Engineer: How does a binder hold on to a surface where small, nearly flat residues lie between charged side chains and an exposed tryptophan and methionine? That is the problem at this site on a MarR family DNA-binding transcriptional regulator from Microbacteriaceae.

Target sequence: MPDVPDDEVDLLIDAWSRRLPTADLTPLDVMSRLRRVSIRLSKLRAGAFATAGLAAWEFDVLAALRRTDPPHELSPAQLIDQTMIGSAAMTNRLGNLSERGLIDREPNPRDGRSVIIRLTAAGAERADAAMLELVDRERLALGVLSADEVATLARLLRPLMDGR

Starting minibinder, 73 residues: MSKEEIKKLREQFEKIQNEMDNTFPKLVKEYEKMIANGSSEEEIAELAEVITNFSVAQEAFDLAFHEFLILYQ

The predicted pose of the binder on its target:
């Protein structure tokens, strides 16, 4: 008894099954949907960060700092390790964040030739606002699932993340 | 790829990344001006969507550049 209309993935699988009648197309039912969900998630994230005036890379830097114990400090090398920002880009990007008043660059008190990056109060405020908005949007997006279904989905996704 | 070809491609990635980094804050500034000036909800939402789509593209580009750097480090 078909009670749910075919969606675009159902139609895609149906069309390909007629061209490849002996192929096992069941992987498409999962992987095509995951790809589409990932695209939706990207827009959801970007929209949340935009409410705080942050690009994704800005949020990534501020969040890395925010996750540390007070005074929320990391070296540029630690930021490179914890973000997807390369070493060449990090210097310029940290300058941009400092110019916006979201971080401070200070001499390392243990080594005056190195710098420490510290989150400002304004930076913490923006990072927290972005994170709260993200969590709220993610909660709404998951609202079509029960709590048990959410837990099951998280459990099932875990081995797929390893990919090795 | 030769070392010279890899270097040129890296420089092209860096140039585009810098241009996107310069563009994003200009969009945010315009958004903040609209709010301060009391622009309509429709105009504000329209620019917010532009900023969202730009940020999605910027993140995708950053990821591609990161993967390039991993491959040729």
């Amino acid at each position: 008894m078909p009670d749910v209309p075919d969606d675009e993935v159902d139609l895609l699988i149906d069309a390909w099954s007629r061209r490849l009648p002996t192929a096992d197309l069941t992987p498409l039912d999962v992987m095509s949907r995951l790809r589409r969900v990932s695209i939706r998630l990207s827009k959801l994230r970007a929209g949340a960060f935009a409410t705080a005036g942050l690009a994704a890379w800005e949020f990534d830097v501020l969040a890395a700092l925010r996750r540390t114990d007070p005074p929320h400090e990391l070296s540029p090398a630690q930021l490179i390790d914890q973000t997807m920002i390369g070493s060449a880009a990090m210097t310029n990007r940290l300058g941009n964040l400092s110019e916006r008043g979201l971080i401070d660059r200070e001499p390392n008190p243990r080594d005056g030739r190195s710098v420490i990056i510290r989150l400002t109060a304004a930076g913490a405020e923006r990072a927290d606002a972005a994170m709260l908005e993200l969590v709220d949007r993610e909660r709404l997006a998951l609202g079509v699932l029960s709590a048990d279904e959410v837990a099951t989905l998280a459990r099932l996704l875990r081995p797929l993340m390893d990919g090795r | 790829m030769s070392k010279e070809e890899i270097k040129k491609l890296r420089e092209q990635f860096e140039k585009i990344q810098n241009e996107m980094d310069n563009t994003f804050p200009k969009l945010v500034k315009e958004y903040e001006k609209m709010i301060a000036n009391g622009s309509s909800e429709e105009e504000i939402a329209e620019l917010a969507e532009v900023i969202t789509n730009f940020s999605v593209a910027q993140e995708a580009f950053d990821l591609a550049f990161h993967e390039f750097l991993i491959l040729y480090q």

Analyst: The starting design lays two helices across that surface. None of these binders has been made or assayed, so every structure and outcome is a prediction. Each round changes the incumbent, the best design so far, and the replaced residues are always the binder's.

Engineer: The first round takes Gln17, Asp21 and Gln58 all to Trp. Gln17 rests against target Arg93, Asp21 forms a salt bridge with that arginine and a hydrogen bond to target Trp57, and Gln58 only grazes the site. What happens?

Analyst: A large predicted loss, with no reliable placement of the binder. Three bulky rings may crowd the interface while removing a charge pair, but their effects cannot be separated.

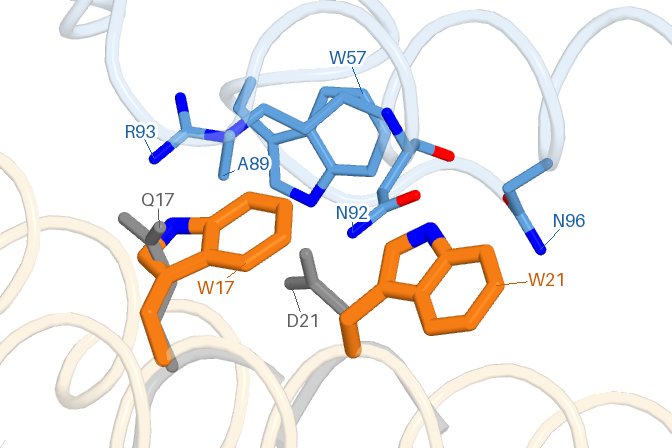
Gln17 to Trp and Asp21 to Trp near target Trp57 and Arg93, with old side chains gray, new ones orange and target residues blue. Dashes in these pictures mark polar contacts in a single prediction; only those that persist from model to model count as bonds in the text.

Engineer: What about Asp21 to Ser, Asp62 to Glu and Leu63 to Asn? Both aspartates pair with target Arg93, and Leu63 lies against target Met84.

Analyst: This scores far below the incumbent, and its pose is uncertain. Glu keeps the charge at 62 but changes its reach, Ser drops the other charge, and Asn puts a polar group beside methionine. Any of these could contribute.

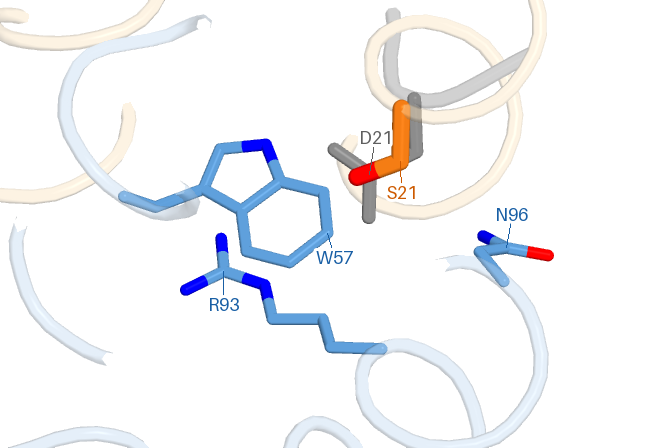
Asp21 to Ser beside target Trp57 and Arg93.

Engineer: Next come Phe24 to Tyr, Glu32 to Ala and Ser55 to Asp. Phe24 covers the target loop from Gly53 to Ala55, Glu32 pairs with target Arg126, and Ser55 brushes target Ala46, Ala55 and Ala56.

Analyst: The variant is much less likely to bind, by the model, and no dependable complex emerges. Burying a carboxylate among alanines could be costly, though this round does not isolate it.

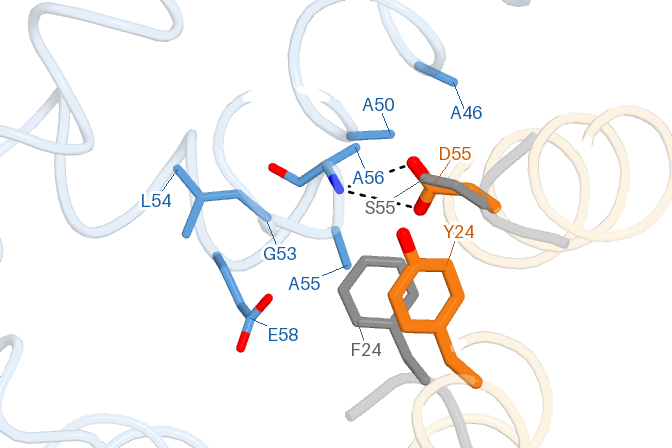
Phe24 to Tyr and Ser55 to Asp near target Ala46, Leu54 and Ala55.

Engineer: And Asp21 to Ser, Gln58 to Tyr and Asp62 to Gln? The aspartates share target Arg93, while Gln58 skims it along with target Ala55 and Trp57.

Analyst: That is predicted to be very harmful. There is no trustworthy pose to inspect, but leaving the arginine without either acidic partner is a plausible cause.

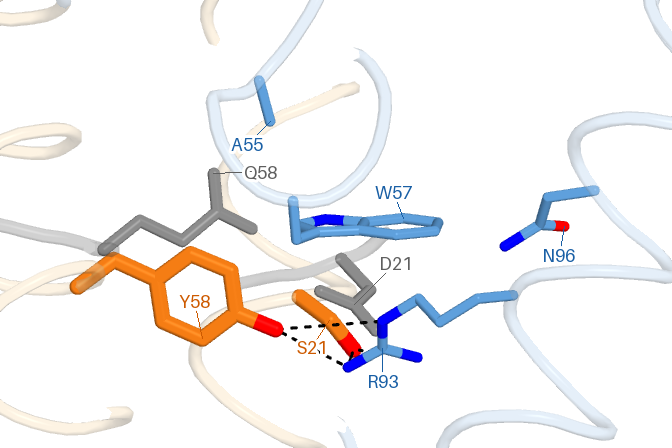
Asp21 to Ser and Gln58 to Tyr around target Ala55, Trp57 and Arg93.

Engineer: Suppose the replacements are Asp21 to Asn, Phe24 to Arg and Asp62 to Tyr, changing both partners of target Arg93 and the ring on the target loop.

Analyst: Another large predicted loss without a settled pose, so the starting design remains the incumbent. Asn resembles Asp in shape but lacks its charge, and the new arginine may suit the nonpolar loop poorly.

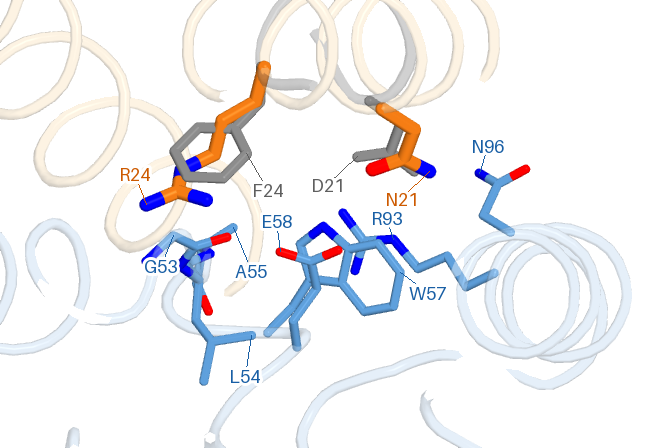
Phe24 to Arg and Asp21 to Asn, laid onto the earlier design's pose, near target Leu54, Trp57 and Arg93.

Engineer: How do Asn22 to Lys, Pro25 to Arg and His66 to Tyr fare? Asn22 and Pro25 have no lasting target contact, and His66 touches target Met84.

Analyst: They give a predicted gain, and all three enter the incumbent. Arg25 hydrogen-bonds to the backbone of target Gly53 and pairs with target Glu58, although it also lies against the like-charged target Arg100. Tyr66 stays on the methionine, and Lys22 makes no steady contact. Elsewhere, binder Asn18 gains a hydrogen bond to target Asn92, while binder Glu49 loses its salt bridge to target Lys43. Arg25 is the likeliest contributor, and removing proline may steady the helix, but the credit belongs to the set.

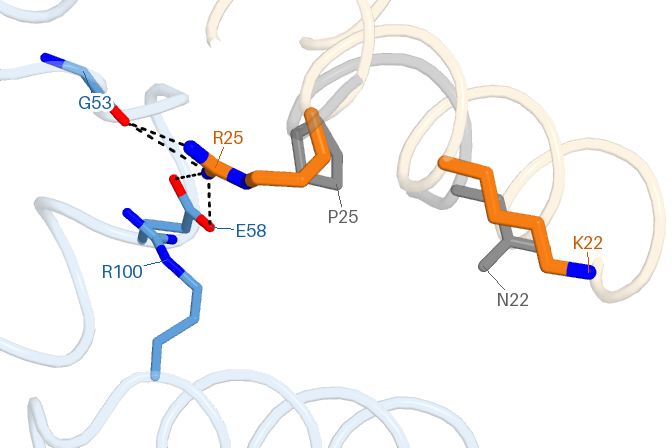
Pro25 to Arg and Asn22 to Lys, with target Gly53, Glu58 and Arg100.

Engineer: From there, what of Phe24 to Ile, Asp62 to Ala and Leu69 to Gln? Phe24 sits on the target loop, Asp62 pairs with target Arg93, and Leu69 just reaches target Gly86.

Analyst: The design falls far below the incumbent, and the model cannot place it with confidence. It may suffer from giving up a ring and a salt bridge together.

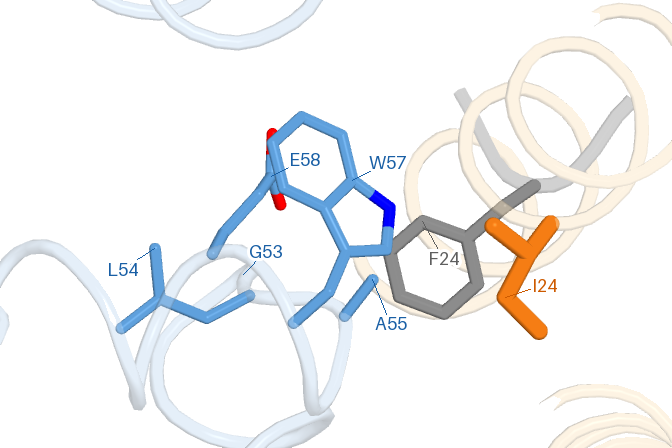
Phe24 to Ile beside target Gly53, Leu54 and Ala55.

Engineer: Now Phe24 to Ile comes with Val28 to Ser and Tyr66 to Trp. Phe24 and Val28 meet the target loop around Gly53, and Tyr66 meets target Met84.

Analyst: A predicted loss. Trp66 spreads over target Ile80, Met84, Ile85 and Gly86, but Ile24 hardly reaches target Ala55 and Ser28 has no steady contact. Binder Arg25 loses its hydrogen bond and salt bridge, and binder Asn18 its hydrogen bond. The broader packing apparently cannot make up for a looser hold on the loop.

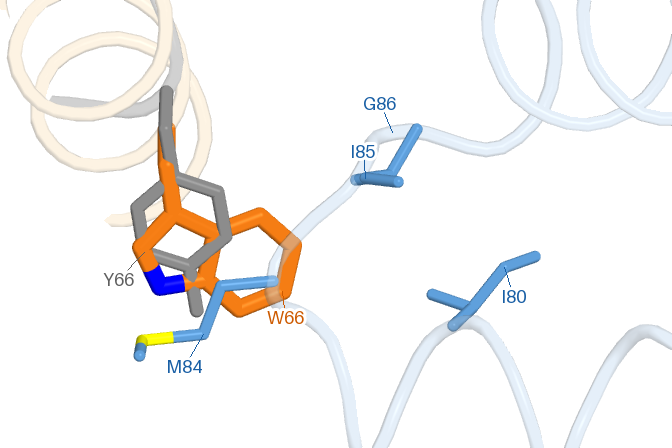
Tyr66 to Trp among target Ile80, Met84, Ile85 and Gly86.

Engineer: What does Phe24 to Leu do alone, where the ring spans target Gly53, Leu54 and Ala55?

Analyst: It makes binding much less likely, by the model. Leu24 keeps only target Ala55, and binder Arg25 again loses its bonds to target Gly53 and Glu58. Hydrophobicity alone seems insufficient: a flat ring probably both covers the loop and keeps the neighbouring arginine in position.

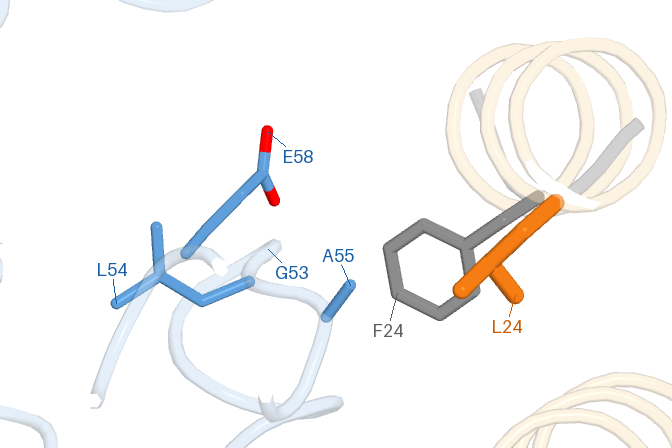
Phe24 to Leu with target Gly53, Leu54, Ala55 and Glu58.

Engineer: Consider Arg10 to Lys, Leu47 to Gln and Ser55 to Gly. Only Ser55 touches the target, lightly, at Ala46, Ala55 and Ala56.

Analyst: The set scores above the incumbent and is carried forward. Gly55 just grazes target Ala46, but binder Ile51 now rests on target Ala50, and binder Glu49 regains target Lys43. Removing the serine side chain may let the helix settle closer, although the other replacements could act indirectly.

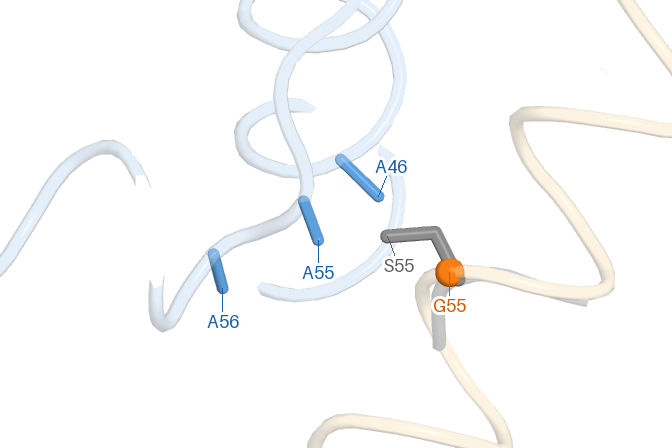
Ser55 to Gly facing target Ala46, Ala55 and Ala56.

Engineer: And Asp62 to Ser by itself, at the salt bridge to target Arg93?

Analyst: The predicted loss is large. Ser62 scarcely reaches the arginine and has no charge to offer it. With nothing else replaced, this is good evidence that the modelled interface depends on that aspartate.

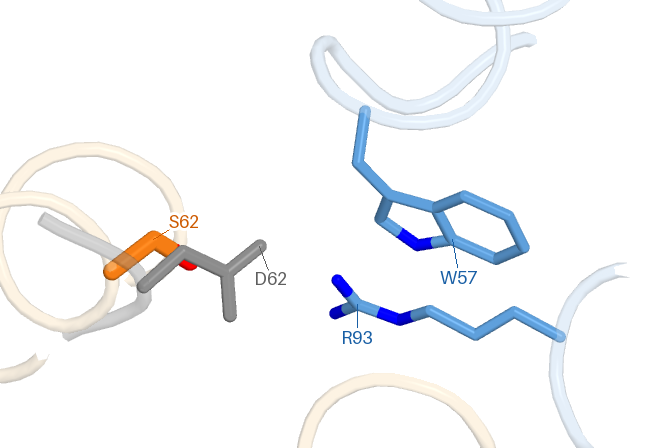
Asp62 to Ser near target Trp57 and Arg93.

Engineer: Next are Ile16 to Thr, Phe24 to Tyr and Ile51 to Thr. Ile16 has no steady contact, Phe24 now lies on target Leu54 and Ala55, and Ile51 on target Ala50.

Analyst: These are predicted to be harmless but bring no gain, so the incumbent stays. Tyr24 keeps the packing and adds a hydrogen bond to the backbone of target Leu54, Thr51 keeps its contact, and binder Glu32 pairs with target Arg126. This fits a preference for a ring at 24, and suggests that tyrosine alone does not explain the third round.

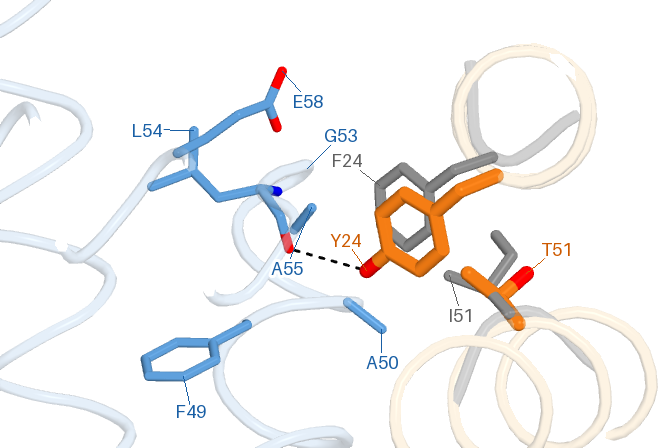
Phe24 to Tyr and Ile51 to Thr near target Ala50, Leu54 and Ala55.

Engineer: What follows from Leu63 to Trp, where the leucine leans on target Met84?

Analyst: It scores about level with the incumbent and is not kept. Trp63 touches the same methionine, and its extra bulk finds no new partner.

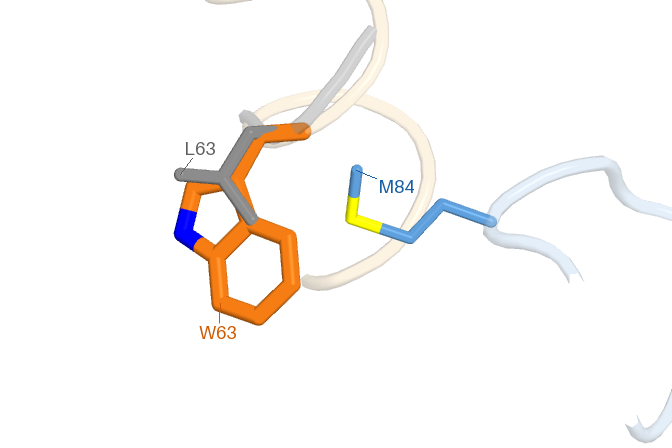
Leu63 to Trp beside target Met84.

Engineer: How about Ala48 to Met? The alanine makes no consistent contact with the target.

Analyst: That is predicted to be helpful, and Met48 joins the incumbent. It reaches target Ala50 and Thr51. A long, flexible, nonpolar side chain probably covers surface that alanine is too short to touch.

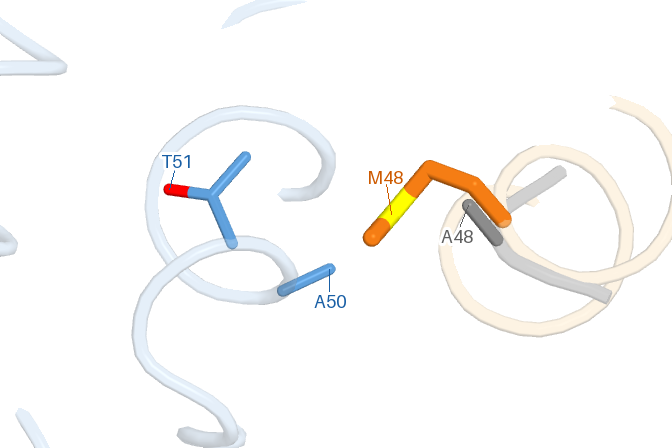
Ala48 to Met with target Ala50 and Thr51.

Engineer: And Leu63 to Val, again at the contact with target Met84?

Analyst: The prediction is essentially unchanged, and leucine stays. Val63 still meets the methionine, so this position seems to accept hydrophobic side chains of quite different sizes.

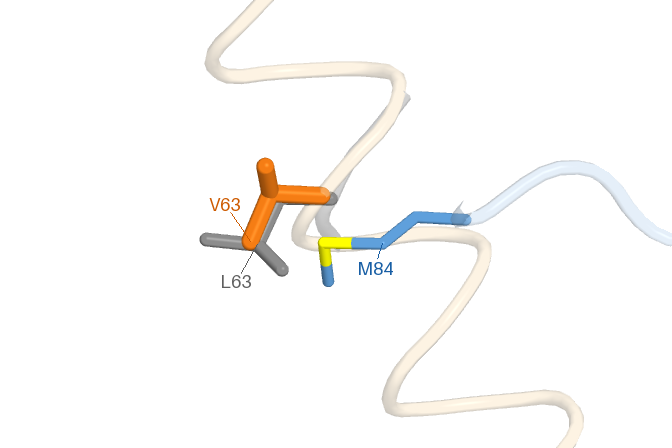
Leu63 to Val beside target Met84.

Engineer: What about Gln17 to Phe? The glutamine lies along target Arg93.

Analyst: It scores below the incumbent. Phe17 contacts target Trp57 and Arg93, and binder Glu14 picks up target Asn92 and Arg93. However, binder Asp21 loses its hold on both the tryptophan and the arginine, ending up near the like-charged target Glu58. The ring appears to displace interactions worth more than those it adds.

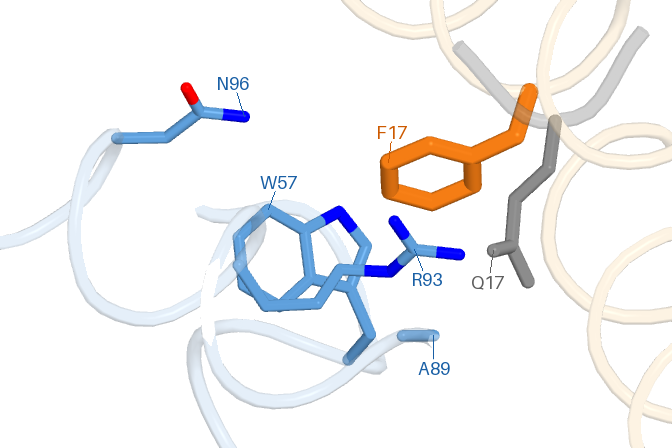
Gln17 to Phe near target Trp57 and Arg93.

Engineer: Then take Gln17 to Tyr, Phe24 to Met and Glu49 to Trp. Gln17 touches target Arg93, Phe24 covers target Leu54 and Ala55, and Glu49 pairs with target Lys43.

Analyst: A large predicted loss, with no credible binding geometry. A ring at 17 and the absence of one at 24 both echo earlier losses, and a salt bridge is removed too, but the share of each is unknown.

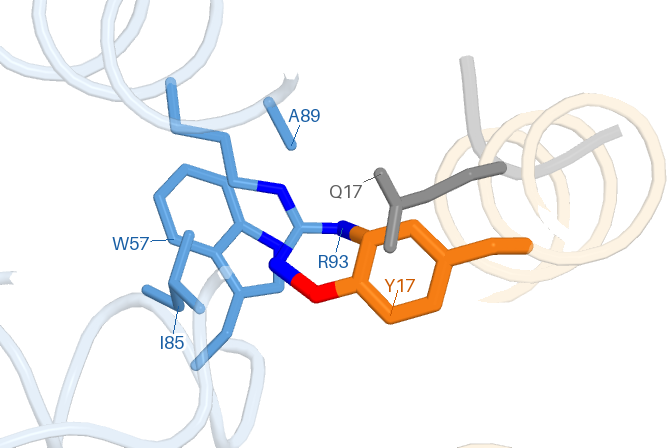
Gln17 to Tyr near target Trp57, Ala89 and Arg93.

Engineer: What happens with Arg25 to Gln, Glu49 to Asp and Asn53 to Arg? Arg25 engages target Gly53, Glu58 and Arg100, while Glu49 pairs with target Lys43 and Asn53 brushes it.

Analyst: The variant is less likely to bind, by the model, and is dropped. Gln25 hydrogen-bonds to target Glu58 and still touches target Arg100, but lacks the salt bridge and backbone bond. Neither Asp49 nor Arg53 holds a contact, and binder Thr52 slips off target Lys43. Losing charge pairs on both helices is the likely cost.

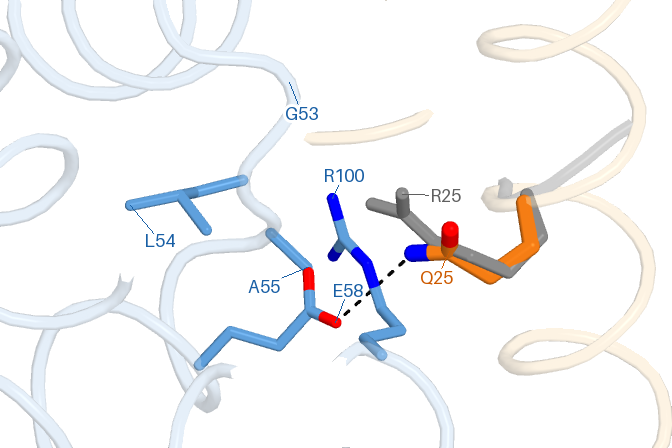
Arg25 to Gln with target Gly53, Glu58 and Arg100.

Engineer: Which design comes out best overall?

Analyst: The one carrying Lys10, Lys22, Arg25, Gln47, Met48, Gly55 and Tyr66. It scores far above the start, with a confidently predicted interface.

Final sequence: MSKEEIKKLKEQFEKIQNEMDKTFRKLVKEYEKMIANGSSEEEIAEQMEVITNFGVAQEAFDLAFYEFLILYQ

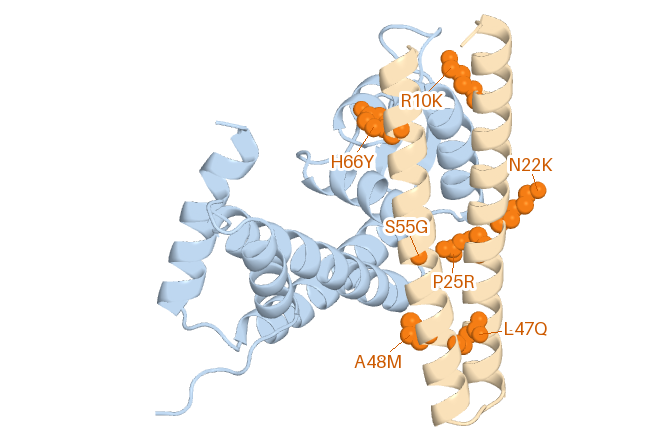
The whole final complex, with the target pale blue, the binder pale orange and side chains that differ from the start as orange spheres.

Engineer: So what does this target want from a binder?

Analyst: The predictions favor aspartates at binder positions 21 and 62 around target Arg93, with Asp21 also bonding to target Trp57; the evidence is most direct for Asp62. They favor an aromatic ring at binder position 24 over target Leu54 and Ala55, next to an arginine at 25 that reaches target Gly53 and Glu58. On the binder's second helix, they favor methionine at 48 against target Ala50 and Thr51 and, less certainly, glycine at 55 facing the target's alanines and glutamate at 49 for target Lys43. Binder position 63 accepts Val, Leu or Trp against target Met84.

They argue against neutralizing those aspartates, putting a nonaromatic side chain at 24, or adding a ring at 17. Extra packing is not expected to pay when it costs the polar bonds already in place.